# Shaping a nanobody interface against a PTS IIA subunit

The target is subunit IIA of the PTS lactose/cellobiose transporter from Holdemania.

Target sequence: MTAEQLEEICFQIITYAGEARSCFIEALRHAKDADKTKARALLAEGNQHLIEAEKVHMQLIQREANDEPVEIKMILMHAEDLMMSADTIHILIEELIPLL

Starting nanobody, numbered sequentially along its chain: EVQLVESGGGLVQPGGSLRLSCAASGFKFSRAWMSWVRQAPGKGLEWIGRISALGRTDYNPSLKSLVTISRDNSKNTLYLQMNSLRAEDTATYYCARLPLEFAGYGYDDIGILDYWGQGTTVTVSS

Here is the predicted structure of the unmutated complex.
Amino acid sequence: MTAEQLEEICFQIITYAGEARSCFIEALRHAKDADKTKARALLAEGNQHLIEAEKVHMQLIQREANDEPVEIKMILMHAEDLMMSADTIHILIEELIPLL
Amino acid sequence: EVQLVESGGGLVQPGGSLRLSCAASGFKFSRAWMSWVRQAPGKGLEWIGRISALGRTDYNPSLKSLVTISRDNSKNTLYLQMNSLRAEDTATYYCARLPLEFAGYGYDDIGILDYWGQGTTVTVSS
């Protein structure tokens, strides 16, 4: 895998996962203001972004499984941790909203 | 090299509106996350907000009703629209780039912005 290919993949993961994470946090803010309809809309929007990040991430996993080794760089570490952060935030906020 | 040049500052009356521009060069603007920051005379830096590469914005809650951040990737230009301006909005306004390695986590970008413009001064006075 070339350095440019890795940068493009990381850019996509970071951007989609970051937007998803932002949507999930905003959904919680609306739920705290008793606007659960808007909160649910934002959860759906965020989940759509997360799905896009996961599709791109799967391509990276498949390349590594096919003996295309991936050099570990700070941008890749950030892409991985941000995607996991977005997923974790999604799960937590879905559990929290019914309690508000 | 990376350059960010703000423009559009000046004198505006209370209640008025102003749009600031930030011309970007030396990097792939369409892939960059960008922020606006301001500094009132004698005060510290205040984060205004950010815009992702795909256009999602996040704002300082205290400024959300005042500002709108937008971008035009075909012109490599970042914008800040300010409305209902008050004297307390008198400041130097900076655009800055958020490194992709730090994008997506922070509520406040100030400590992680890597390139800054020179600033454009807005004075709100009657």

All structures and binding effects here are computed estimates that only experiments could confirm.

## The binding loops along the target's helices

The binder's W33, in CDR1, hydrogen-bonds to target T15 and rests against T15 and G18. Is the W33Q variant a stronger binder than the starting design? No, it is predicted to be weaker, and no reliable pose emerges. Glutamine can hydrogen-bond, but probably cannot replace the broad indole surface.

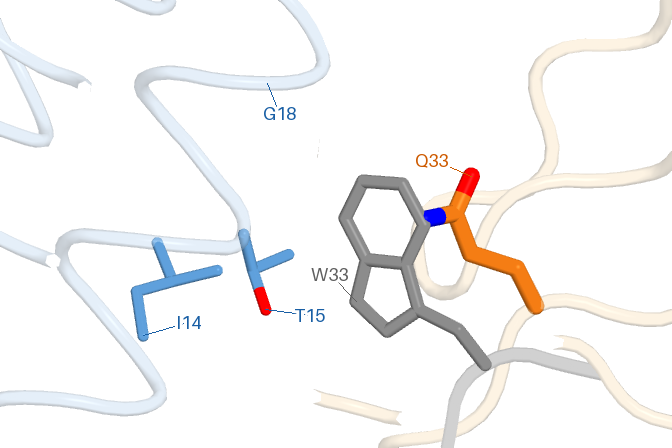
W33Q near target I14, T15 and G18, with the old side chain gray, the new one orange and target residues blue. Here and below, any dashes link polar atoms that lie close in one sampled model; the text goes by what most predictions agree on, which may be fewer bonds.

With W33T at the same site, is binding tightened or loosened? Loosened, by the look of the prediction. Threonine makes no lasting contact, and binder S52, R56 and D58 lose contacts too. The large ring may help seat CDR2, and W33 stays.

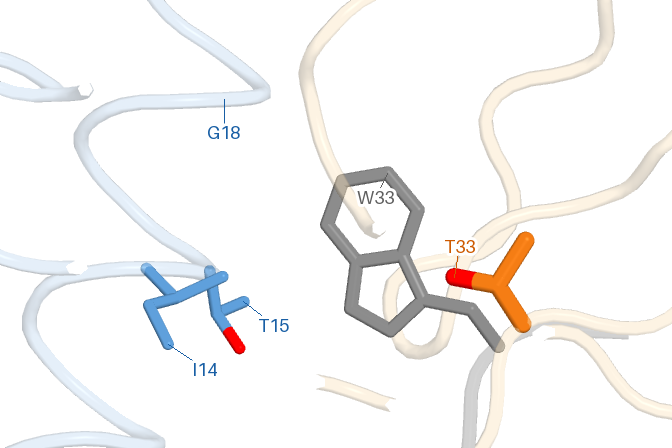
W33T near target I14, T15 and G18.

In CDR3, binder L100 nestles against target F11, I14 and I75. So if I introduce L100I, does binding go down? Yes, predicted binding drops, and the pose becomes uncertain. Isoleucine is similarly greasy but branches nearer the backbone, which suggests that shape matters here.

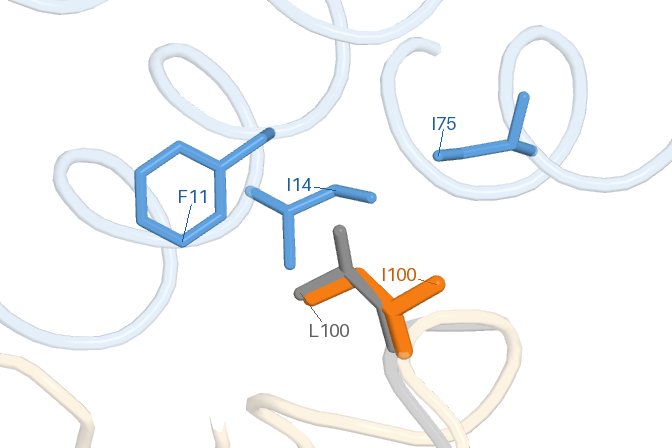
L100I beside target F11, I14 and I75.

Binder R56, in CDR2, lies along target E19, S22 and C23, with a hydrogen bond to S22 and a salt bridge to E26. Is R56N a stronger binder? No, it is computed to be weaker, with no dependable pose. A short, neutral amide probably lacks the reach and charge for this acidic patch.

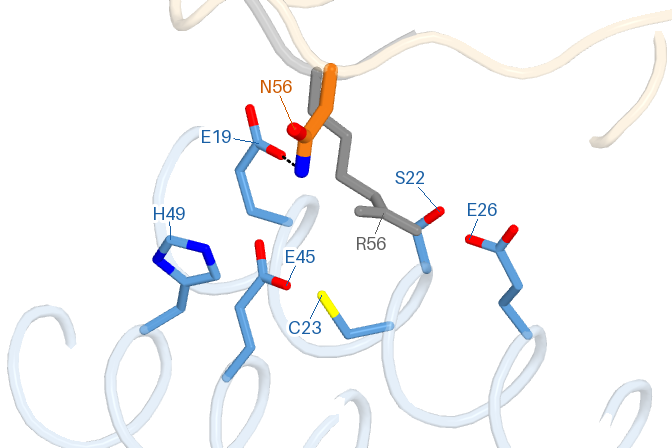
R56N with target E19, S22, C23, E26, E45 and H49.

Binder R31 forms salt bridges with target E4 and E8 and touches F11. With R31Y, is binding tightened or loosened? Seemingly neither, in the prediction. Tyrosine keeps F11 and hydrogen-bonds to E8. The pose shifts, and new CDR3 backbone bonds to target H78 and R21 may offset lost contacts with E4 and T15. The starting sequence remains the working design.

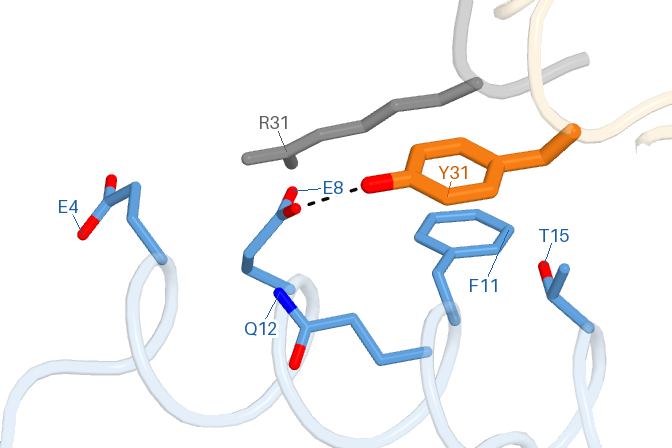
R31Y with target E4, E8, F11, Q12 and T15.

## CDR3 beside target M74, I75 and H78

Binder E101 leans on target I75, and its backbone hydrogen-bonds to H78. So if I introduce E101L, does binding go down? No, predicted binding goes up. Leucine keeps both contacts and adds target M74, and these nonpolar neighbours likely suit it better than a carboxylate. E101L joins the working design.

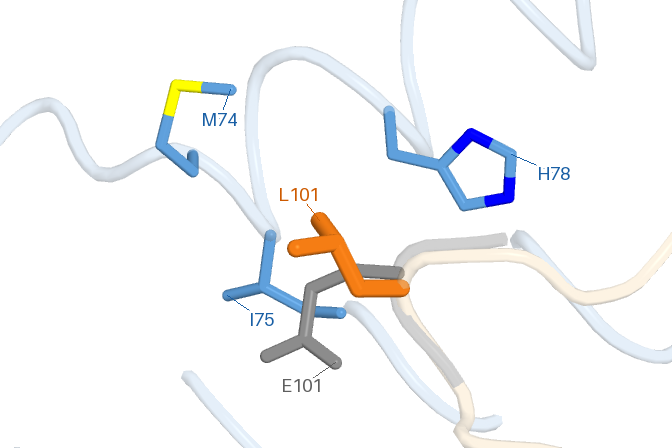
E101L beside target M74, I75 and H78.

Now take D58S, L101E, F102R and G111S together. Binder D58 hydrogen-bonds to target S22, L101 covers target M74 and I75, F102 grazes target H78, and G111 has no stable contact. Is this variant stronger than the working design? No, it is predicted to be far weaker. The D58 bond and the M74 contact disappear, and binder W33 loses target T15. Undoing E101L probably explains part of the fall.

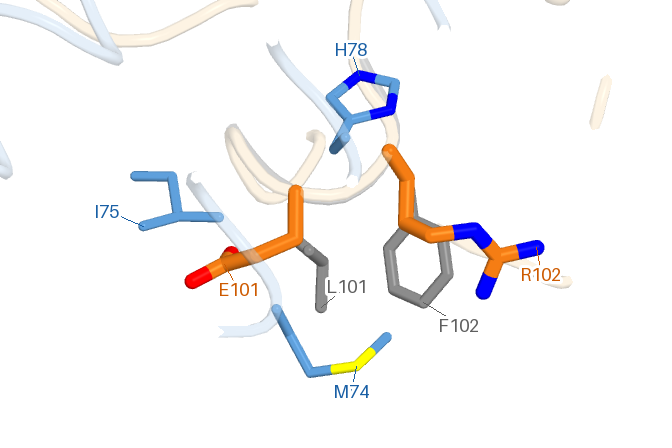
L101E and F102R near target M74, I75 and H78.

## CDR2 and CDR3 around target F11 and S22

The binder's small A53 sits against target F11. With A53F, is binding tightened or loosened? Greatly loosened, the prediction says. The ring reaches target T15 as well, but binder S52 stops packing against target E19, and R56 loses its bond to target S22. The bulk may nudge CDR2 out of place.

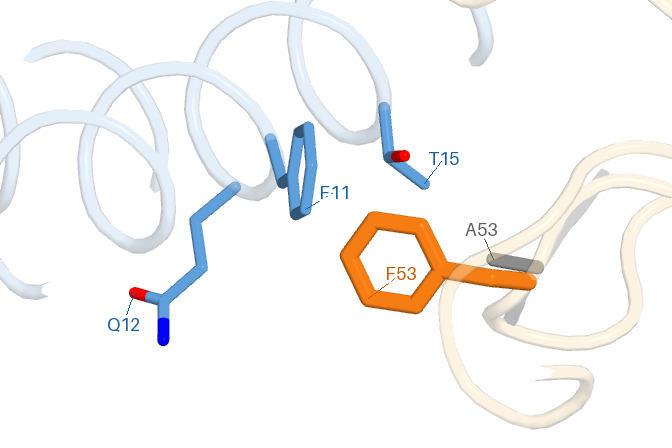
A53F beside target F11, Q12 and T15.

Suppose A53F comes with D58Y, F102Y and I112V. The first three replace residues that meet target F11, S22 and, faintly, H78, while binder I112 has no regular partner. Does binding go down? Yes, computed binding drops steeply. Y58 gains a hydrogen bond to target R29, but CDR1 loses contacts with target E4 and T15. A53F, damaging alone, is the likely culprit.

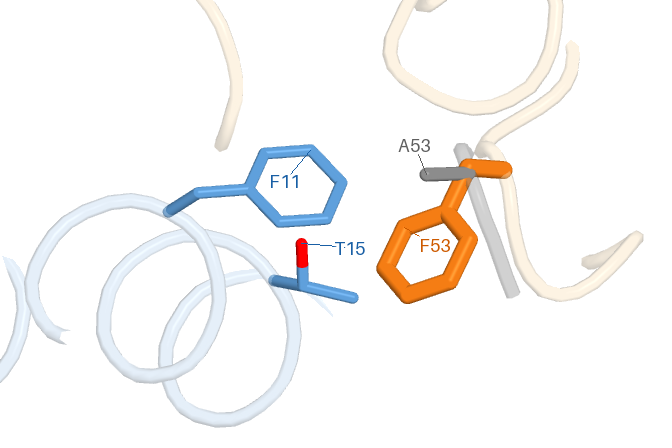
A53F beside target F11 and T15.

D58T alone replaces the aspartate that hydrogen-bonds to target S22. Is this variant a stronger binder? No, it is modelled as weaker. Threonine only brushes S22, and binder R56 stops packing there. Its hydroxyl may not reach far enough to keep the bond.

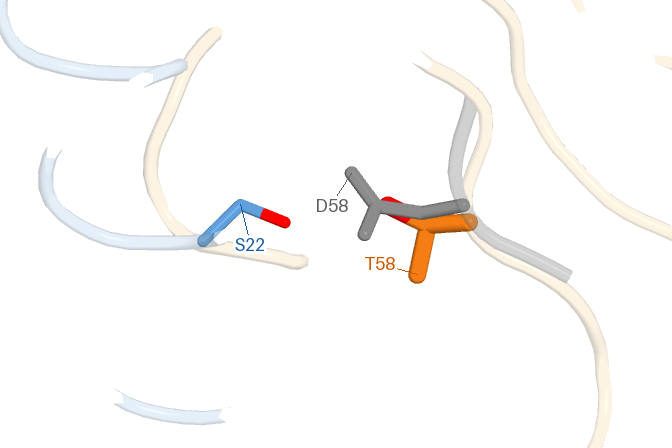
D58T near target S22.

Next come M34L, L100F, L101G and Y105F. Binder M34 has no settled contact, L100 and L101 cover the patch around target I75, and Y105 packs and hydrogen-bonds among target R21, H78, D81, L82 and S85. Is binding tightened or loosened? Much loosened, as predicted, with no trustworthy pose. Disturbing both leucines is a plausible cause, but the mutations cannot be separated here.

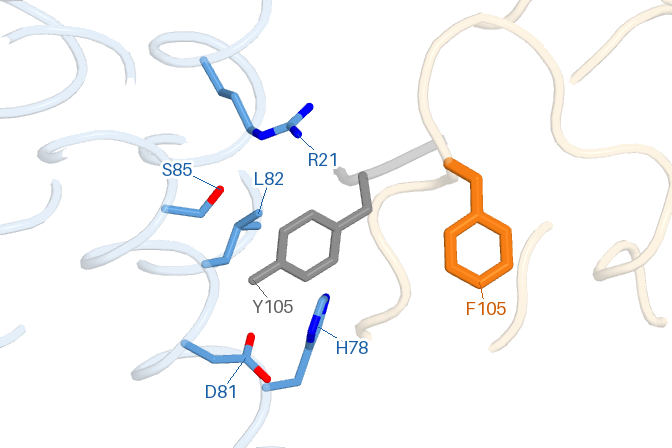
Y105F, laid onto the earlier design's pose, with target R21, H78, D81, L82 and S85.

Binder L54 lies against target T15 and Y16. So if I introduce L54F, does binding go down? No, it is predicted to go up. Phenylalanine keeps both and also meets target F11 and E19, so position 54 apparently has room for a ring where 53 does not. L54F is carried forward.

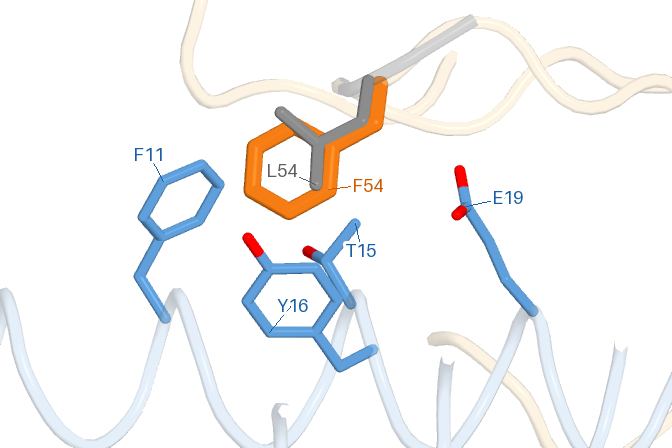
L54F against target F11, T15, Y16 and E19.

F54L, L101G, A103G and Y105S remove that ring, the leucine on target M74 and I75, an alanine whose backbone bonds to target H78, and the tyrosine by target D81. Is this variant stronger than the working design? No, far weaker by computation. The pose shifts, G101 makes only glancing contacts, and the binder's backbone bonds to target R21, S22 and R29. Lost nonpolar packing and a floppier CDR3 could both contribute.

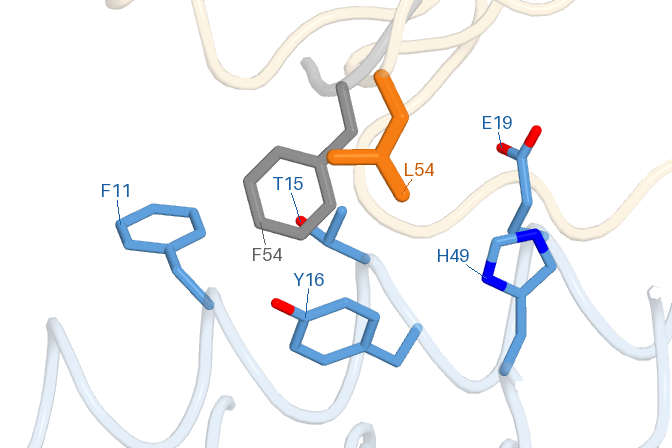
F54L with target F11, T15, Y16, E19 and H49.

Consider A53Y, L101V, F102Q and Y105N. The first alters the contact with target F11, and the others alter residues facing target M74, I75, H78 and D81. Is binding tightened or loosened? Sharply loosened, by the look of the prediction. There is no reliable pose to explain it, though another ring at position 53 is a reasonable suspect.

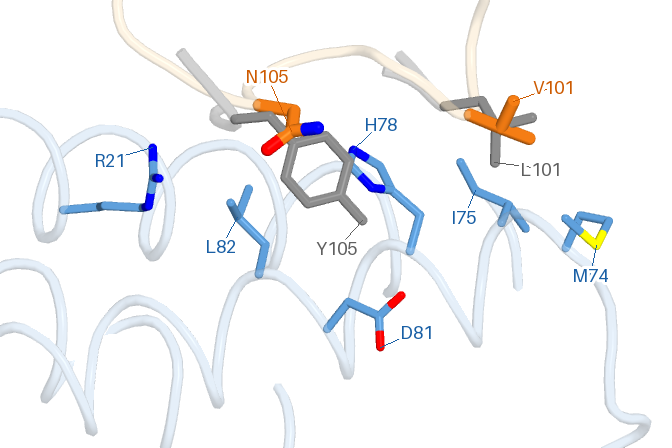
Y105N and L101V with target R21, M74, I75, H78, D81 and L82.

## The polar patch around target E26 and R29

Now combine F29I, D58Y, L98I and Y105N. Binder F29 and L98 make no lasting target contact, D58 bonds to target S22, and Y105 engages target R21, H78, D81 and L82. Does binding go down? No, predicted binding goes up, and all four enter the working design.

N105 only skims the target, so the tyrosine's contacts are dispensable in this setting. Y58 spreads over target S22, E26 and R29 and hydrogen-bonds to R29. Binder R50 takes over from R56 at target S22, while binder P61 and F54 reach target R29 and Q12, respectively. This broader contact may explain the gain, but no single mutation can claim it.

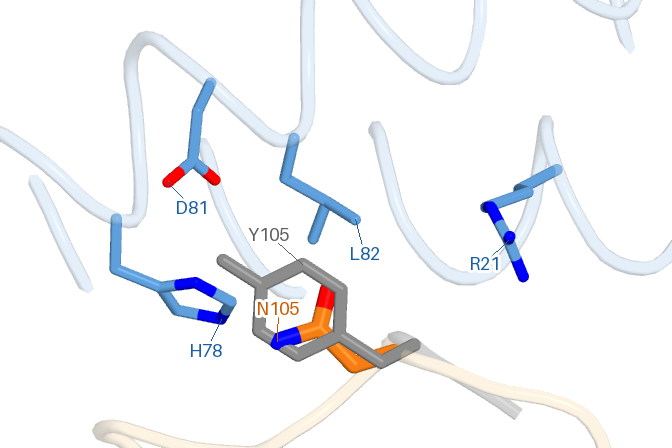
Y105N near target R21, H78, D81 and L82.

Take R56E, Y58W, L101F and Y107E. Binder R56 now pairs with target E26 and E45, Y58 bonds to target R29, L101 covers target M74 and I75, and Y107 grazes target R29. Is this variant a stronger binder? No, it is expected to be weaker. F101 keeps its patch, but W58 loses target R29 and E56 sits close to target E45. Trading salt bridges for repulsion is a likely contributor.

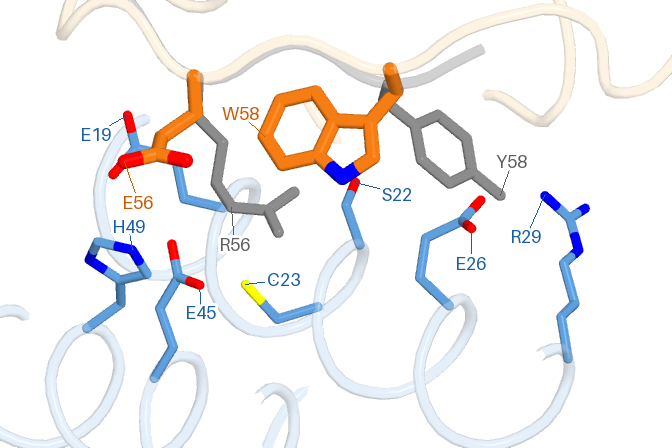
R56E and Y58W with target E19, S22, C23, E26, R29, E45 and H49.

## The nonpolar patch at target F11, I14 and I75

Binder L100 still rests on these three target residues. With L100F alone, is binding tightened or loosened? Loosened, according to the prediction. The ring keeps all three and adds target C10, so the contacts do not explain the loss. As with isoleucine, the shape may simply fit less well.

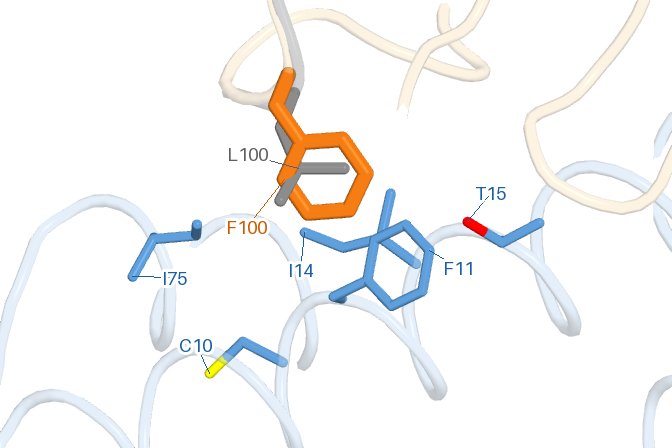
L100F with target C10, F11, I14, T15 and I75.

## The whole interface

The best design carries F29I, L54F, D58Y, L98I, E101L and Y105N. It is predicted to bind far better than the start, with a confidently modelled interface.

Its sequence: EVQLVESGGGLVQPGGSLRLSCAASGFKISRAWMSWVRQAPGKGLEWIGRISAFGRTYYNPSLKSLVTISRDNSKNTLYLQMNSLRAEDTATYYCARIPLLFAGNGYDDIGILDYWGQGTTVTVSS

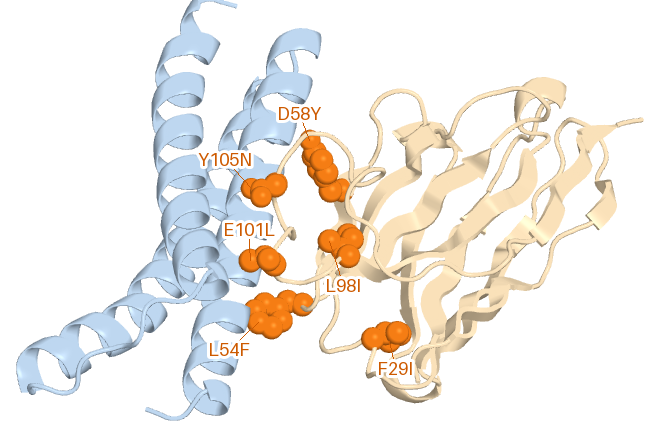
The whole final complex, with the target pale blue, the binder pale orange and side chains that differ from the start as orange spheres.

What, then, does this target want? The predictions favor well-fitted nonpolar side chains on the binder: tryptophan at 33 over target T15 and G18, phenylalanine at 54 along target F11 to E19, leucine at 100 against target F11, I14 and I75, and leucine at 101 on target M74 and I75. The binder's backbone at 101 and 103 holds target H78.

On the polar side, they favor arginine at 56 facing target E26 and E45. Tyrosine at 58 reaches target R29, though its benefit appears only in combination with other mutations. Position 31 accepts arginine or tyrosine.

They argue against shrinking W33, putting a ring at 53, removing the positive charge at 56, returning an acid to 101, or swapping L100 for isoleucine or phenylalanine. Phenylalanine touches more of the target at 53, 54 and 100 alike, yet improves predicted binding only at 54, so extra contact alone is a poor guide to a better design.